Biochemist: The target is an acyl carrier protein from Streptomyces.

Target sequence: MPLTYDTLVSVLAEVTGVDEELITPQTTLLDIEMDSLLLVEFAVVLEERHGVDLADNLDLTQGSTIADLVQALAEQSPNAAAAPSTTAAQ

Starting binder: MNNKEKENNKEKLRLYKKIILLFSIFKKNFRIFKGGEPLEALAKKKGVSEERLEKIRKRQAEKKEKLKKKQKKLFEELIELLKKQ

Structural biologist: All structures and binding effects here are computed, not measured, and may be mistaken.

Biochemist: If we mutate the binder L to V at position 42 and K to E at 68, do we lose affinity?

Structural biologist: Yes, predicted affinity falls sharply, and no reliable complex emerges. L42 in helix 2 only grazes the target, while K68 in helix 3 rests on target L37. Glutamate may be unwelcome beside this acidic protein. The starting design remains the baseline.

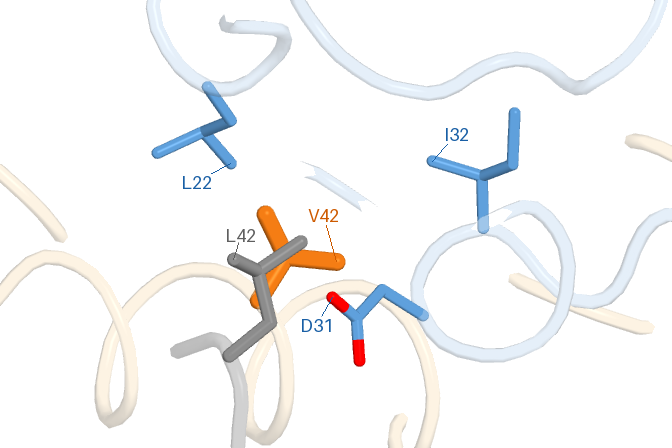
L to V at 42 near target L22, D31 and I32, with the old side chain gray, the new orange and the target blue. Dashes in these pictures mark polar contacts in a single prediction; a bond that most other predictions lack is treated as absent in the text.

Biochemist: Where does the mutant with P to Y at 38 and K to H at 46 stand?

Structural biologist: Far behind the baseline, with no dependable predicted pose. In helix 2, P38 touches target L30, D31 and E33, and K46 touches target L22. Those contacts don't explain the drop.

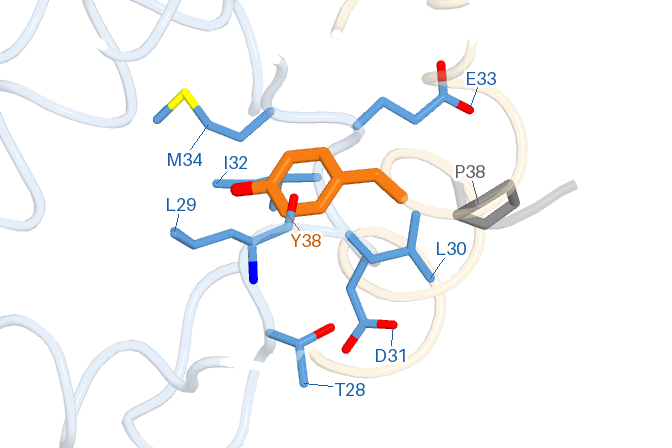
P to Y at 38, overlaid on the baseline pose, near target L30, D31 and E33.

Biochemist: Do F to I at 26 and 30, R to S at 59 and K to V at 68 strengthen or weaken the complex?

Structural biologist: They weaken it greatly, leaving the modelled placement uncertain. F26 covers target S36, L39 and V40, loop residue F30 reaches from target L29 to Q62, and R59 pairs with target D19. Smaller side chains probably sacrifice both packing and charge pairing.

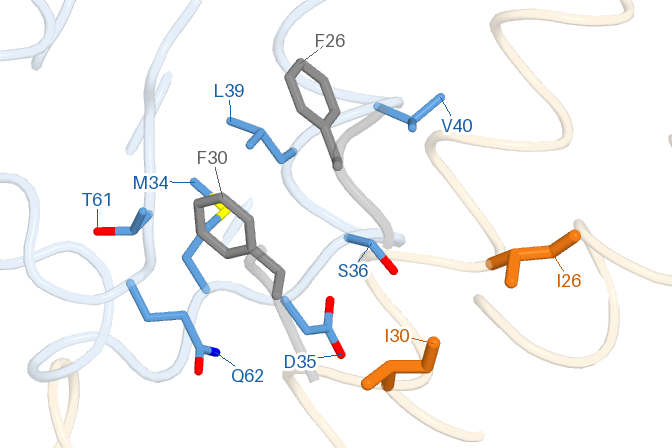
F to I at 26 and 30, overlaid near target S36, L39 and V40.

Biochemist: Do we lose affinity with F to V at 26 and G to R at 36?

Structural biologist: Yes, heavily, in a prediction with no settled pose. Valine may underfill the space of the F26 ring, or arginine may crowd the loop where G36 skims target E33.

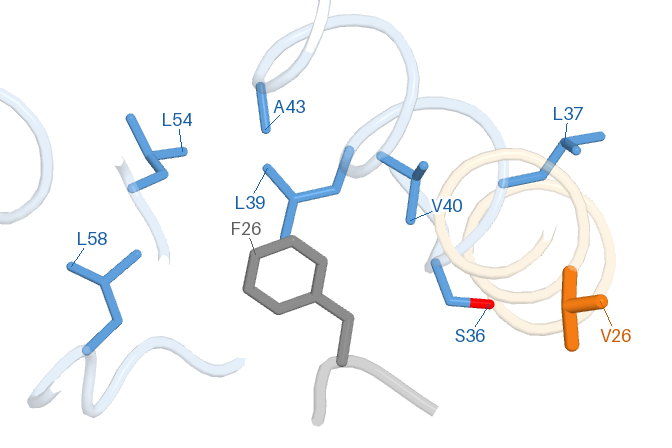
F to V at 26, overlaid near target S36, L39 and V40.

Biochemist: How does F to I at 26, L to K at 39, L to Y at 67 and K to R at 70 compare?

Structural biologist: It is predicted far behind, without a credible pose. Binder L39 lies against target E33, L67 against target L37, L38 and E41, and K70 pairs with that E41. Every mutant lacking F26 has fallen, though none changes it alone.

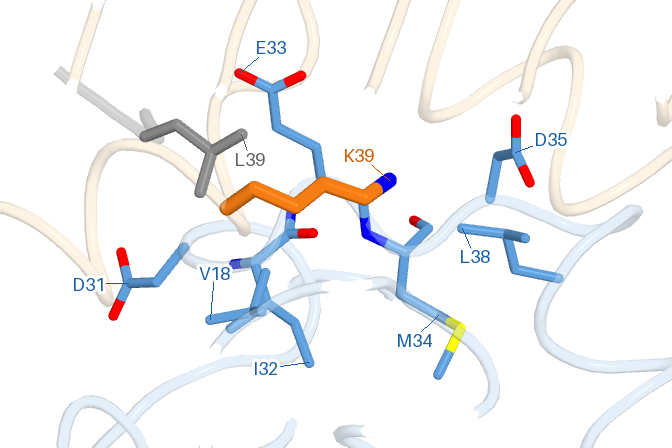
L to K at 39, overlaid near target I32 and E33.

Biochemist: What do N to S at 29, K to R at 45, Q to H at 60 and Q to Y at 71 do to the complex?

Structural biologist: They strengthen it in the prediction, making this the baseline. R45 adds a salt bridge to target D31, and Y71 keeps target L37 while hydrogen bonding to E41. H60 retains a bond to the target's T16 backbone and swaps I32 for E33. S29 preserves the asparagine's contacts. Better pairing with acidic groups may explain the shared gain.

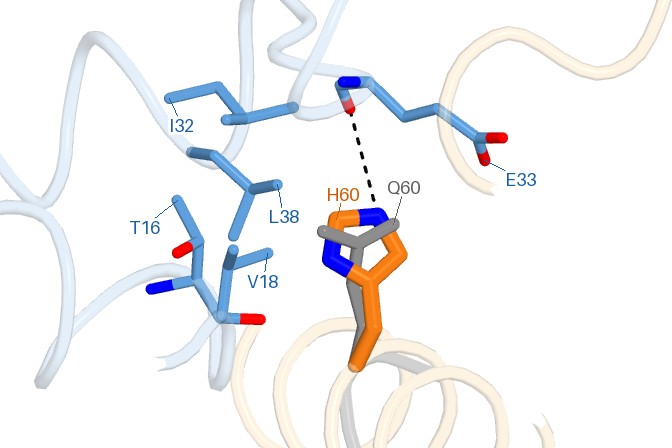
Q to H at 60 near target T16, I32 and E33.

Biochemist: If we make R to P at 31 and K to H at 46, does affinity drop?

Structural biologist: No, predicted affinity is about the same, so the baseline stays. Proline gives up a backbone hydrogen bond to target Q62, but neighboring F30 gains one to target S36, perhaps compensating. H46 touches target L22 as lysine does.

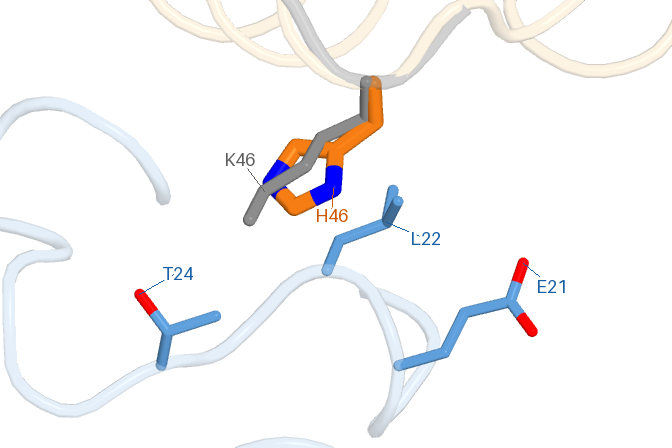
K to H at 46 beside target L22.

Biochemist: Where does I to Q at 19 with I to K at 25 stand?

Structural biologist: Behind the baseline, as modelled. Both sit in helix 1. K25 reaches the target's D56 backbone, where isoleucine only brushes A55. Q19 still meets target V44, but a polar amide probably suits that greasy neighbor less well.

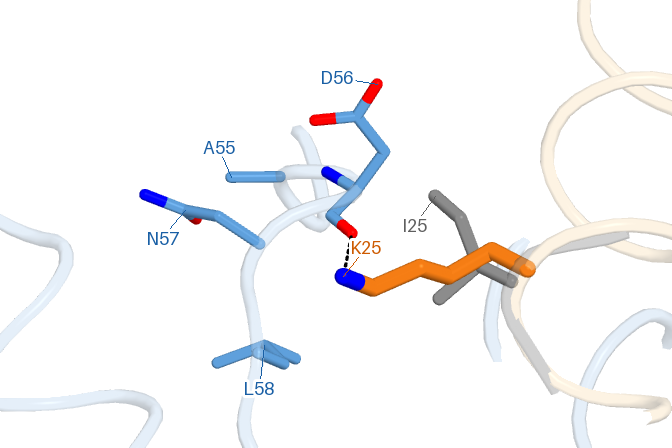
I to K at 25 near target A55, D56 and N57.

Biochemist: Does I to K at 25 with P to Y at 38 strengthen or weaken binding?

Structural biologist: It strengthens predicted binding, and both mutations join the baseline. K25 now packs against target L58 and bonds to its backbone. Y38 keeps proline's contacts and adds a backbone hydrogen bond to target E33, plausibly using the NH that proline lacks. Each appeared earlier in a weaker mutant, so context matters.

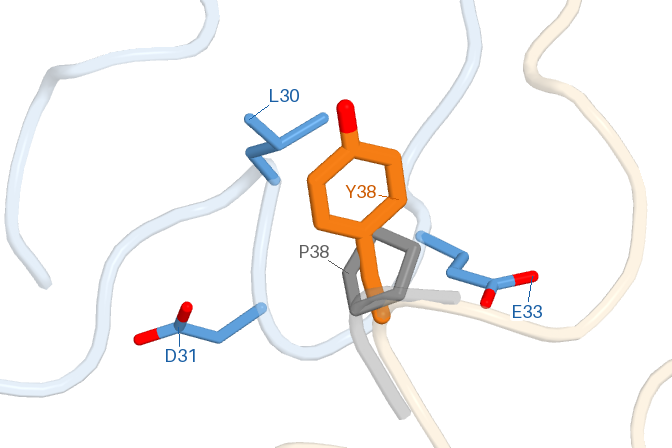
P to Y at 38 near target L30, D31 and E33.

Biochemist: Do E to L at 37, R to I at 52, R to V at 59 and K to E at 64 cost affinity?

Structural biologist: Yes, predicted affinity plunges and the pose becomes unreliable. E37 bonds to target E33 through its backbone. The other three form helix 3 salt bridges to target D19, E21 and D35. Removing these probably hurts, and E64 may repel target D35.

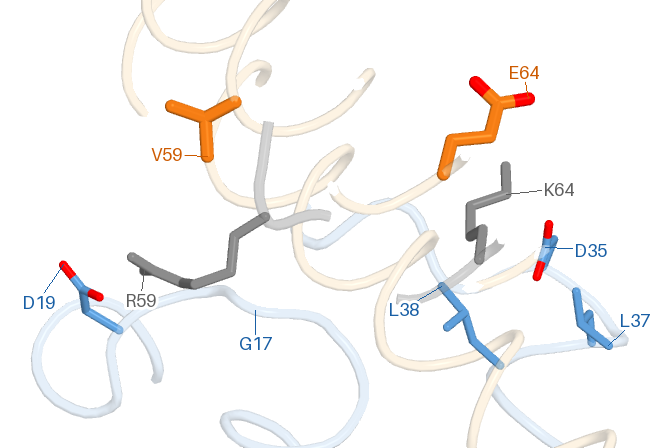
R to V at 59 and K to E at 64, overlaid near target D19 and D35.

Biochemist: Where do L to M at 22 and 67, F to I at 30 and F to L at 33 leave us?

Structural biologist: Far behind, with no trustworthy modelled complex. Binder L22 sits on target V40, L67 on target L37 and L38, and both loop rings spread around target D35 and Q62. Aliphatic replacements may not cover that broad surface.

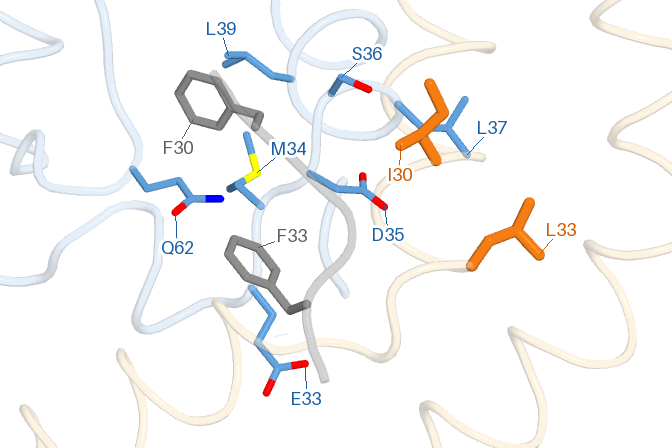
F to I at 30 and F to L at 33, overlaid near target D35, S36 and Q62.

Biochemist: Do K to G at 25 and L to F at 39 tighten or loosen the complex?

Structural biologist: They loosen it in the model. Glycine loses the bond to target L58 and may destabilize helix 1. F39 reaches target V18 but forfeits leucine's backbone bond to target E33.

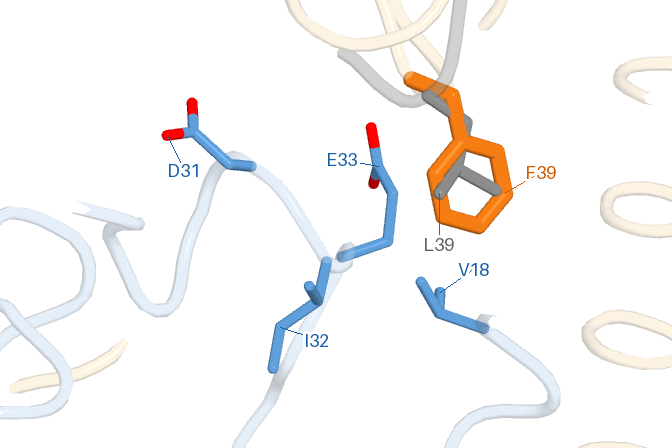
L to F at 39 near target V18, I32 and E33.

Biochemist: With S to T at 29 and L to V at 67, do we lose affinity?

Structural biologist: Yes, a great deal by prediction, and no clear pose survives. S29 hardly meets the target in this baseline, whereas L67 lies on target L37, L38 and E41. Valine may fall short, and both replacements are beta-branched, which helices disfavor.

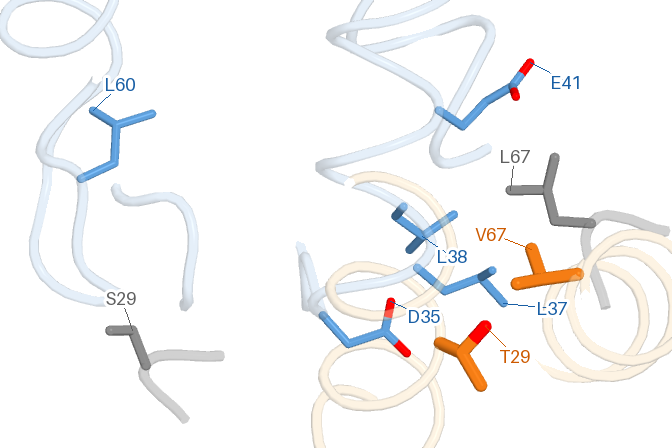
L to V at 67 and S to T at 29, overlaid near target L37, L38 and L60.

Biochemist: How does R to L at 14, K to Y at 18, F to L at 33 and G to P at 36 fare?

Structural biologist: It trails the baseline in predicted binding. Helix 1 loses its salt bridges to target E47 and D53, though Y18 hydrogen bonds to the latter. L33 covers less surface, and P36 loses glycine's backbone bond to target E33. Any of these could contribute.

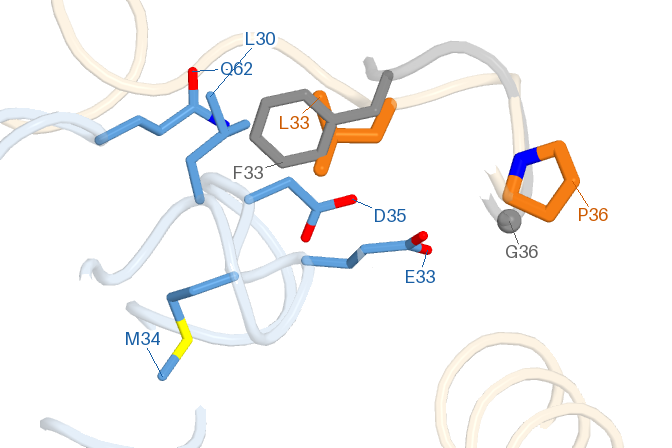
F to L at 33 and G to P at 36 near target E33, M34 and Q62.

Biochemist: Does L to S at 15 with K to H at 46 strengthen or weaken the complex?

Structural biologist: It strengthens the modelled complex and becomes the baseline. L15 only brushes target E48, S15 makes no lasting contact, and H46 keeps target L22. Elsewhere, F26 gains packing on target L58 as K25 loses it, and L42 picks up target D31. The mutated residues' contacts don't explain the gain.

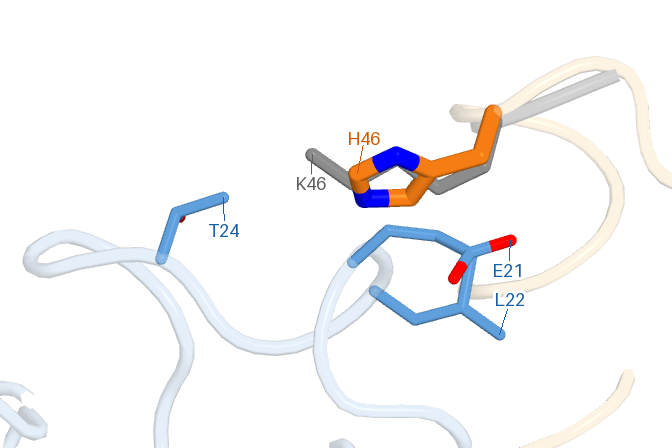
K to H at 46 near target E21, L22 and T24.

Biochemist: If we make I to P at 32, Y to P at 38, H to N at 60 and Y to Q at 71, does affinity fall?

Structural biologist: Yes, steeply, by prediction. P32 loses target L30 and E33, while P38 and N60 each lose a hydrogen bond to that E33. Q71 keeps target L37 but loses V40 and E41. The losses probably add up, and the baseline stays.

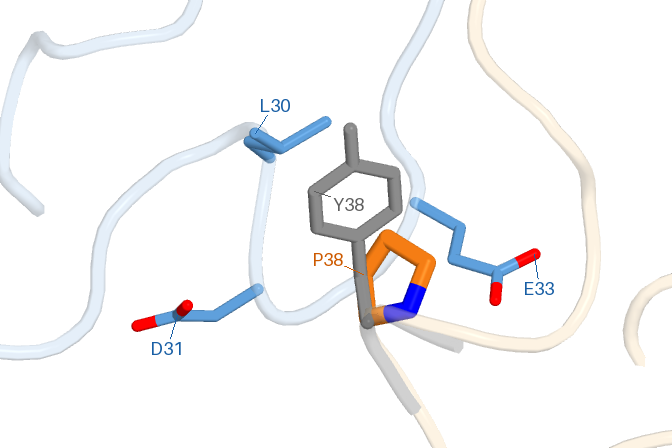
Y to P at 38 near target L30, D31 and E33.

Biochemist: Which design is best overall, and what does this target want?

Structural biologist: The current baseline, predicted to bind far better than the start. It carries S15, K25, S29, Y38, R45, H46, H60 and Y71.

Final binder: MNNKEKENNKEKLRSYKKIILLFSKFKKSFRIFKGGEYLEALAKRHGVSEERLEKIRKRHAEKKEKLKKKYKKLFEELIELLKKQ

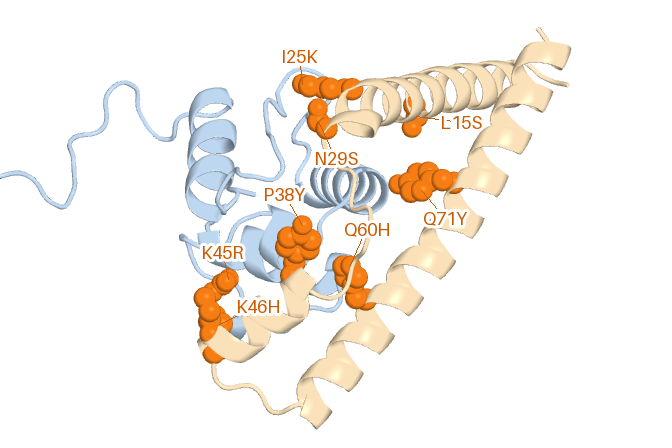
The final complex, target pale blue and binder pale orange, with changed side chains as orange spheres.

Structural biologist: Mutations always came in groups, so individual roles are inferred. The predictions favor aromatic rings at binder positions 26 and 30, against the target's S36 and L39, with hydrophobic I19, L22 and L67 covering target V44, V40 and L37. They favor positive charges at binder positions 18, 45, 52, 59, 64 and 70, facing the target's acidic residues.

They also favor hydrogen bonds from binder G36, Y38, L39 and H60 to target E33, from K25 to the target's L58 backbone, and from Y71 to target E41. They argue against shrinking the rings or L67, removing or reversing the positive charges, and placing proline where the binder's backbone bonds to target E33.